# Mutational analysis of a nanobody interface with ribonuclease VapC

The target was ribonuclease VapC from Bacteroidota: MVMLDTSIFIEYLRASNKTRTALYKLADTPLSLSSVTYYELLMGATNDLKKRDVYLLTQLLTILPFNDAVAEKASEIFHTLKQENKLIEFRDIFIAATAITHKTPLKTLNVKHFKRIKELILV

The starting binder was a 117-residue nanobody: QLQLVESGGGLVQAGGSMRLSCAASGSIINYFMGWHRQAPGKQRELVAAIIRDITFYDDSVKGRFTISRDNTKNTVYLQMNSLKVEDTAVYYCARPIHPVKPGYYYWGQGTQVTVSS

Computed backbone of the complex, before any changes:
């Protein structure tokens, strides 16, 4: 199973040629997303057509919950990154914590930010 | 493996009404569910679809056809009103198998709708 961050879905949704996107190339793999990514996709869906596209993309994917274990991991990541002066956006911390807690690698187009998190496996 | 079974087709006079049903062997909640049709010698085309509270219709059927579902019965319906001879086709219920690759669907066996003038 591979967890996808928001950037992977946005690349797909915006592409004129879907077959060149990372999502399309991974489509035969079991895929998941964080509930934070699900929120971000719906937040960006400002009309019914965009909302349909989000539902269509995610209906066959596993949505991994943000629970208390994920919250504790996110706090640990935050403190480590802050102490190292390498802090990243809070939503990315939540996504990374979800992937680590649920023991899944992450696929993202924003590799530089996520590389700062040593426990996270990037594919 | 999801199974879809269509029913409710038959012969109807132009201007008439008919309701199709699609019974699913598993949950349809949160899934895109579609009605497609295939007339003789033509490609299969999507005519109506539903996902959550959002419905979609091909322009040729807008105002005449209504898609709905009953999640407790795992059943999708197509109410067809003001039927025309050009609505004659085999009607298929479908659910996507693949999130991003088109044409990968679970299909029912189809139900024939014949509209006579």
């Amino acid at each position: 199973m591979v967890m996808l961050d928001t950037s992977i879905f946005i690349e797909y949704l915006r592409a004129s040629n879907k077959t060149r996107t990372a999502l399309y190339k991974l489509a035969d793999t079991p895929l998941s997303l964080s509930s934070v990514t699900y929120y971000e996709l719906l937040m960006g869906a400002t009309n019914d057509l965009k909302k349909r596209d989000v539902y269509l993309l995610t209906q066959l994917l596993t949505i991994l919950p943000f629970n208390d274990a994920v919250a504790e991991k996110a706090s640990e990541i935050f403190h480590t990154l802050k102490q190292e002066n390498k802090l990243i956006e809070f939503r990315d911390i939540f996504i990374a914590a979800t992937a680590i807690t649920h023991k899944t690698p992450l696929k993202t187009l924003n590799v530089k930010h996520f590389k700062r998190i040593k426990e996270l496996i990037l594919v | 493996q999801l199974q879809l079974v269509e029913s409710g087709g038959g012969l109807v006079q132009a201007g008439g009404s008919m309701r199709l049903s699609c019974a699913a062997s598993g949950s349809i909640i949160n899934y895109f569910m579609g009605w497609h049709r295939q007339a003789p010698g033509k490609q299969r085309e999507l005519v109506a679809a539903i996902i959550r509270d959002i419905t979609f219709y091909d322009d040729s059927v807008k105002g005449r056809f209504t898609i709905s579902r009953d999640n407790t019965k795992n059943t999708v319906y197509l109410q067809m009103n003001s039927l025309k001879v050009e609505d004659t086709a085999v009607y298929y219920c479908a659910r996507p198998i693949h999130p991003v690759k088109p044409g990968y669907y679970y299909w029912g066996q189809g139900t024939q709708v014949t509209v006579s003038s």

The site was largely helical, combining target residues Tyr12, Lys18, Leu23, Tyr24 and Tyr38 with a stretch from Asp48 to Gln59, while loops contributed Ala27 and Leu60. Residues are numbered sequentially along each chain, without an antibody numbering scheme. Every effect was derived by comparing predicted complexes, so structures and outcomes alike were computed rather than measured. Each variant was made from the best design up to that point, called the working design.

## The three binding loops

Judged against the starting design, the variant combining Arg52 to Ile in CDR2 with Pro96 to Ser in CDR3 had a looser predicted hold on the target. The mutations removed a charge and a backbone constraint, but neither design could be placed reliably, so contacts offered no explanation.

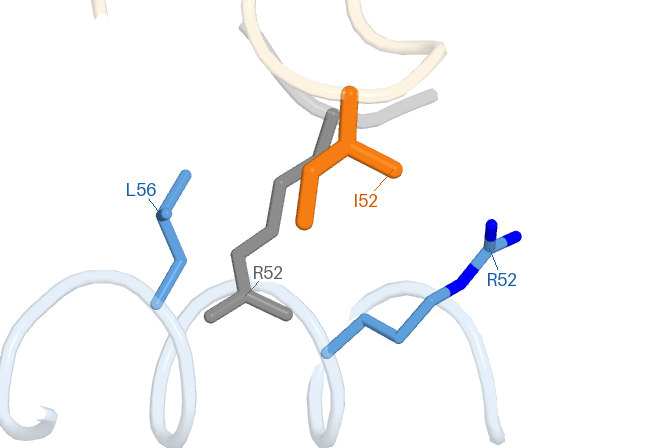
Arg52 to Ile, with the old binder laid onto the new pose, showing the old side chain in gray, the new in orange, and target Arg52 and Leu56 in blue. Here and below, any dashes link polar atoms that lie close in one sampled model; only those that persist from model to model count as bonds in the text.

With Phe32 to Trp in CDR1 and Ile54 to Val in CDR2, modelled binding trailed that of the starting design. One side chain grew and the other shrank, but the binder's position remained uncertain and their effects could not be separated.

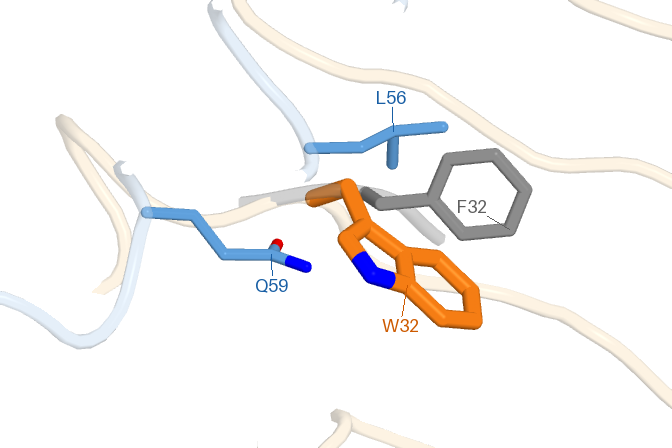
Phe32 to Trp beside target Leu56 and Gln59.

The computed verdict on Val100 to Ile in CDR3 was unchanged binding. The extra carbon did not settle the binder's orientation, and the starting design was retained.

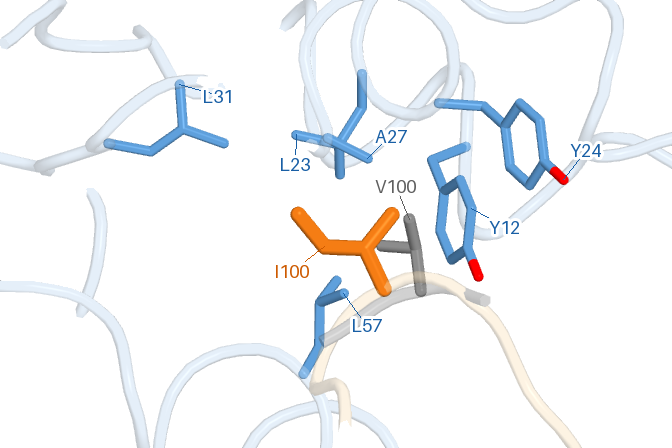
Val100 to Ile among target Tyr12, Leu23, Tyr24 and Ala27.

Together, Ile54 to Val and Ile97 to Val did not appreciably alter predicted binding. These conservative truncations in CDR2 and CDR3 left the complex poorly defined, and neither was kept.

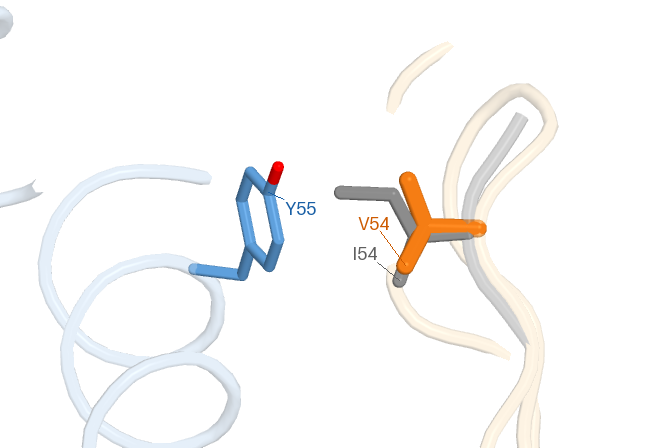
Ile54 to Val near target Tyr55, with the old binder laid onto the new pose.

With His98 to Asn in place in CDR3, the target was predicted to be engaged better than by the starting design. The model now gave a credible complex, in which Asn98 formed a hydrogen bond to the backbone of target Ala27. A compact amide may have fitted this loop better than an imidazole ring. This variant became the working design.

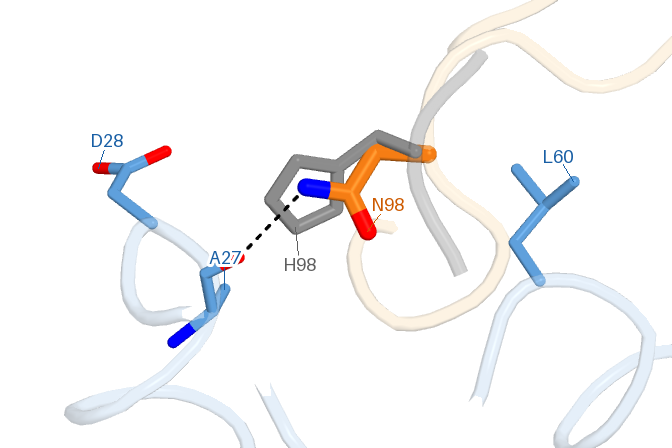
His98 to Asn with target Ala27, Asp28 and Leu60.

## Along the target helix from Asp48 toward Leu60

Carrying Ile51 to Leu and Ile97 to Leu, the nanobody was expected to bind far less readily. Binder Ile51 had rested against target Tyr55, whereas Ile97 had only grazed target Leu60, and the variant lost its defined orientation. Altered branching may have spoiled the fit against the tyrosine, although neither mutation was tested alone. Both were discarded.

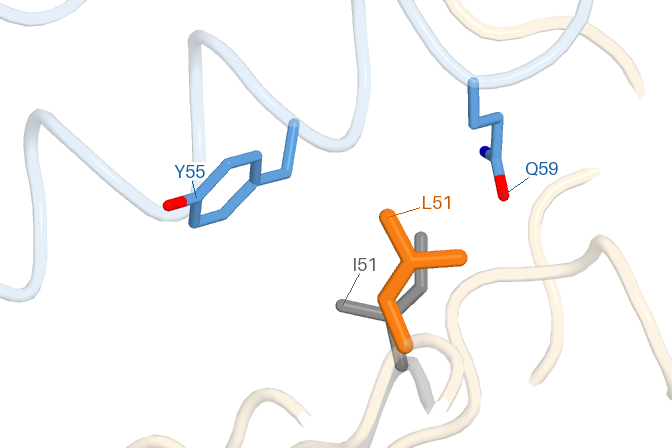
Ile51 to Leu beside target Tyr55 and Gln59.

Phe32 to Tyr combined with Phe56 to Gln gave a firmer predicted hold than the working design had. Tyr32 kept the phenylalanine's contact with target Leu56 and its backbone hydrogen bond to target Gln59, but no longer lay against target Arg52. Binder Gln56 formed a hydrogen bond to that arginine, where Phe56 had simply packed. Elsewhere, binder Tyr31 gained contact with target Gln59, and binder Ile54 with target Asp48. Both mutations were carried forward.

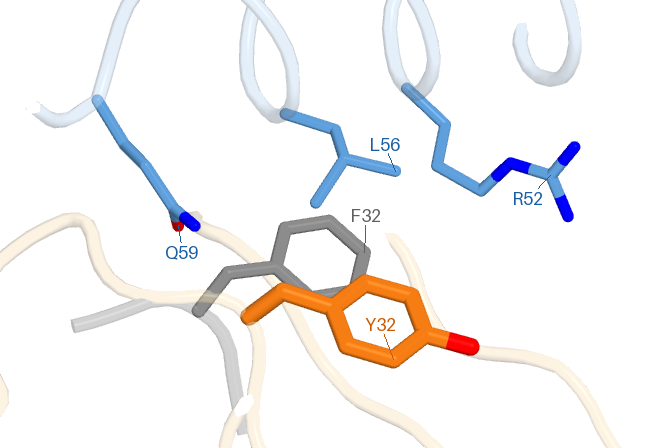
Phe32 to Tyr with target Arg52, Leu56 and Gln59.

After the reversion of Gln56 to Phe, computed binding resembled that of the working design. The ring exchanged the hydrogen bond for packing against target Asp48, Leu49 and Arg52, apparently an even trade. This suggested that Tyr32 had supplied the preceding gain, though its contacts did not reveal how. Gln56 was retained.

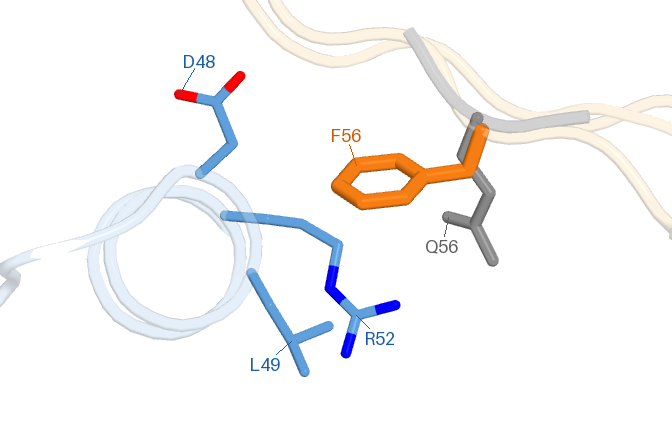
Gln56 to Phe beside target Asp48, Leu49 and Arg52.

For Ile54 to Trp, the prediction was greatly reduced binding. The isoleucine had nestled among target Asp48, Lys51, Arg52 and Tyr55, on successive helical turns, and no reliable complex emerged after its replacement. The indole was probably too bulky for this space, and Ile54 stayed.

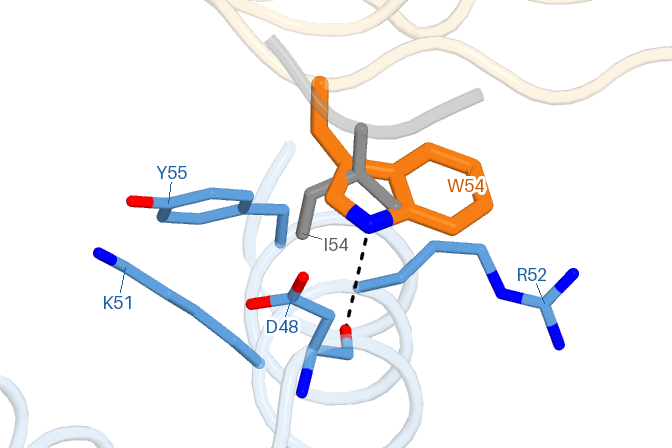
Ile54 to Trp with target Asp48, Lys51, Arg52 and Tyr55.

On its own, Ile97 to Val left modelled binding essentially unaltered and was not adopted. Either side chain made only marginal contact with target Leu60, consistent with a peripheral position. Binder Tyr31 lost its contact with target Gln59 at no evident cost.

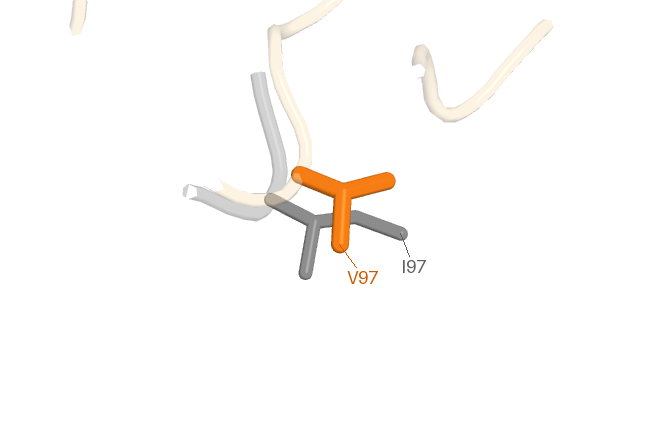
Ile97 to Val, with no target residue close enough to be drawn.

## CDR3 and the surface around target Tyr24 and Ala27

With Lys101 to Asn, predicted engagement was far worse than for the working design. The lysine had lain along target Tyr24 and Ala27 and formed a salt bridge with target Asp28, whereas the variant could not be positioned with confidence. Asparagine lacks both the charge and the long aliphatic stem, so either loss could have mattered. The mutation was rejected.

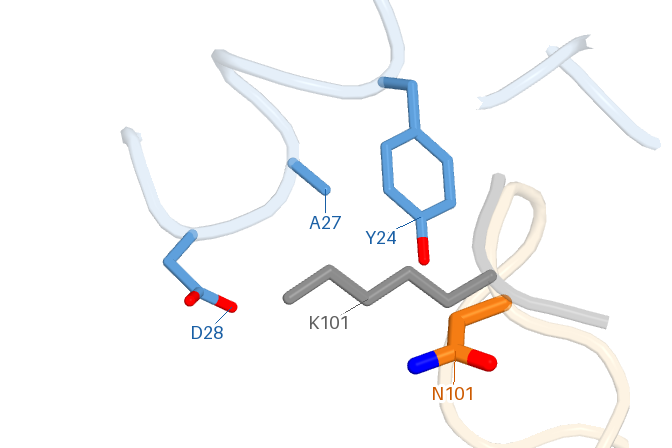
Lys101 to Asn near target Tyr24, Ala27 and Asp28.

When Gln56 to Phe was paired with Pro99 to Phe, modelled binding fell far behind that of the working design, and neither was kept. Phe56 again traded its hydrogen bond for packing, here against target Leu49 and Arg52. Pro99 had covered target Leu56 and Leu60, while Phe99 met Leu56 and Gln59. Since Gln56 to Phe alone had been neutral, the loss probably arose at position 99, where proline may both shape the loop and fit the leucines.

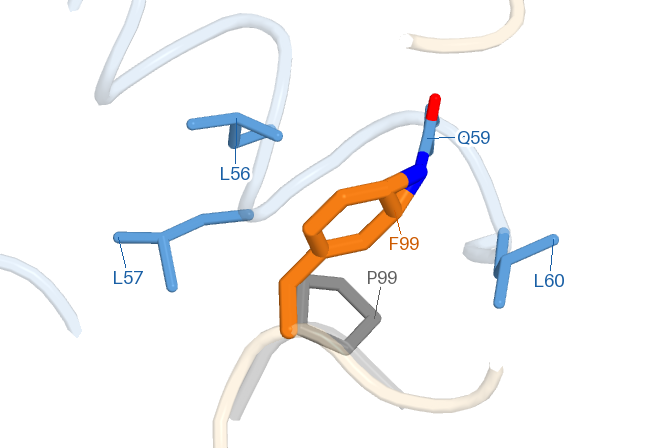
Pro99 to Phe with target Leu56, Leu57, Gln59 and Leu60.

The computed verdict on Lys101 to Ile was improved binding. Isoleucine preserved the contacts with target Tyr24 and Ala27, although the salt bridge disappeared and binder Val100 lost contact with Ala27. Alongside the asparagine result, this implied that position 101 needed nonpolar surface more than charge. Ile101 joined the working design.

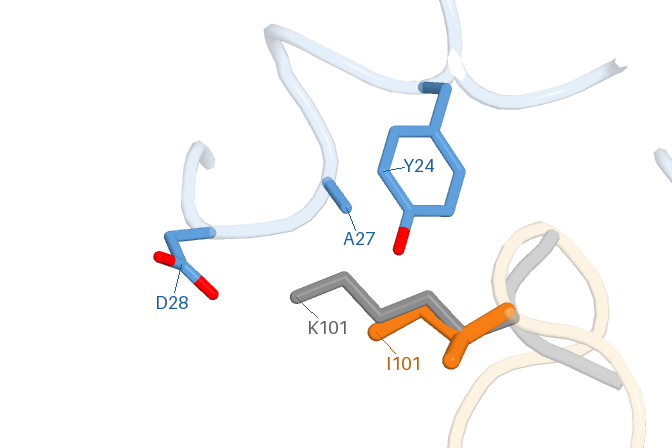
Lys101 to Ile near target Tyr24, Ala27 and Asp28.

In this binder, Asn98 to Phe together with Val100 to Lys sharply reduced predicted binding, and both were dropped. Asn98 had bonded to the backbone of target Ala27, while Val100 had made a backbone hydrogen bond to target Tyr12 and sat against Tyr12, Leu23 and Tyr24. The variant had no dependable binding mode. Losing the amide or bringing a charge into a hydrophobic patch could each have been responsible.

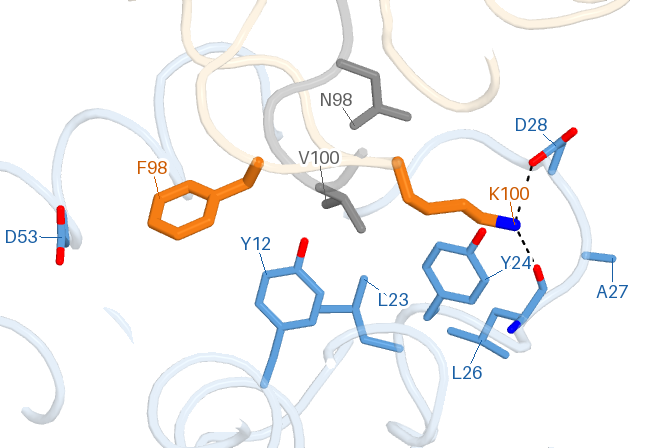
Asn98 to Phe and Val100 to Lys among target Tyr12, Leu23, Tyr24, Ala27 and Asp28.

With Pro96 to Ala in place, the target was expected to be engaged much more poorly. The proline had only brushed target Leu56, Gln59 and Leu60, yet without it the binder's placement became uncertain. Direct contacts did not explain so large an effect, and the ring may instead have constrained the base of CDR3. Pro96 was retained.

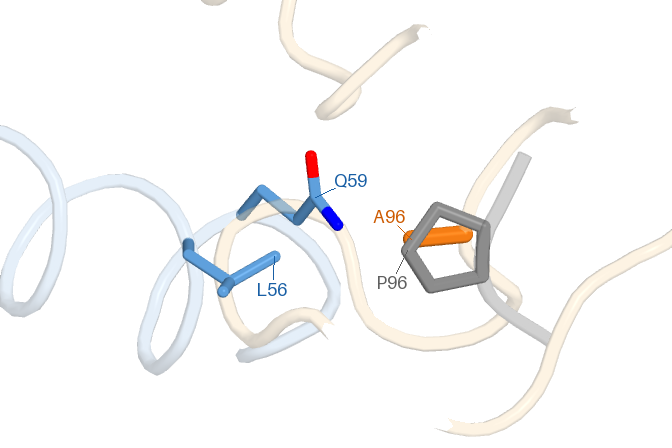
Pro96 to Ala near target Leu56 and Gln59, with the variant laid onto the earlier design's pose.

Given Asn98 to Ser, the nanobody was predicted to bind far less readily. Serine lost the hydrogen bond to target Ala27, presumably being too short, and merely skimmed target Leu60. Binder Val100 regained contact with Ala27 but left target Tyr24, and binder Pro99 parted from target Leu56. Asn98 therefore seemed to position its neighbours, and it was kept.

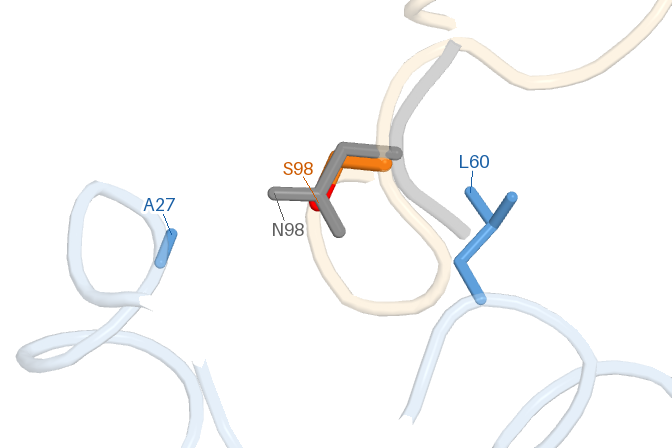
Asn98 to Ser with target Ala27 and Leu60.

## CDR2 beside target Leu49 and Arg52

Relative to the working design, the Gln56 to Val variant had a firmer modelled hold and was adopted. Valine replaced the hydrogen bond to target Arg52 with packing against Leu49 and Arg52. In CDR3, Pro96, Val100 and Pro102 gained contacts with target Leu56, Ala27 and Tyr24, respectively, while Val100 lost its packing against target Tyr12. Phenylalanine had also reached Leu49 and Arg52 in an earlier background, without benefit, so valine's smaller size may have let the whole binder seat better.

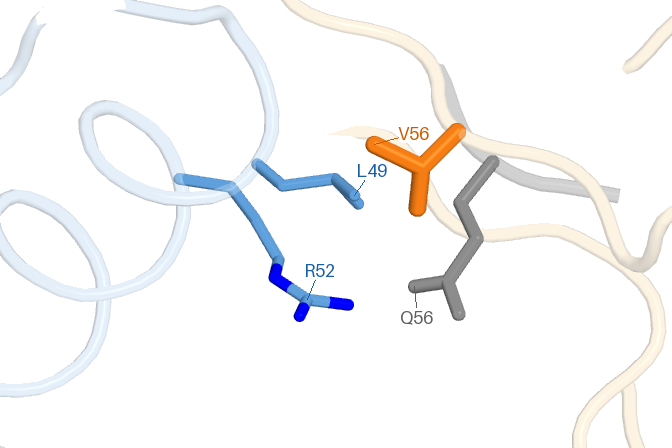
Gln56 to Val beside target Leu49 and Arg52.

## The interface as a whole

The best design carried Phe32 to Tyr, Phe56 to Val, His98 to Asn and Lys101 to Ile. It was predicted to bind far better than the starting design, through a confidently modelled interface.

Its sequence was: QLQLVESGGGLVQAGGSMRLSCAASGSIINYYMGWHRQAPGKQRELVAAIIRDITVYDDSVKGRFTISRDNTKNTVYLQMNSLKVEDTAVYYCARPINPVIPGYYYWGQGTQVTVSS

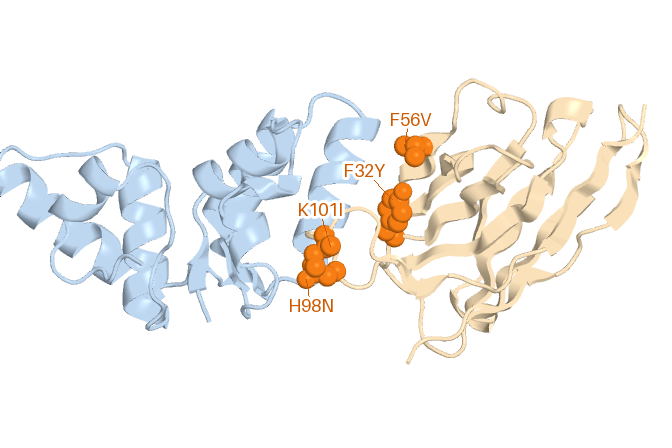
The final complex, with the target in pale blue, the binder in pale orange and side chains that differ from the start as orange spheres.

The predictions favored largely nonpolar contact across two adjoining patches. Along the helix bearing target Arg52, Tyr55 and Leu56, they supported binder tyrosine at 32 and compact, branched side chains at 51, 54 and 56, with binder Arg52 adding a hydrogen bond to target Tyr38. In CDR3, they favored prolines at 96 and 99 against the target's leucines, asparagine at 98 to reach the Ala27 backbone, and aliphatic residues at 100 and 101 against target Tyr24 and Ala27. Backbone hydrogen bonds from Pro99 and Val100 to target Tyr12, and Pro102 lying against target Lys18 and Tyr24, completed this patch.

The predictions argued against large aromatics at 54 or 99, alanine at 96, serine at 98 and a short polar residue at 101. Leucine at 51, phenylalanine at 98 and lysine at 100 were also suspect, though tested only in pairs. Overall, they favored hydrophobic side chains of modest size around a few hydrogen bonds involving the backbone.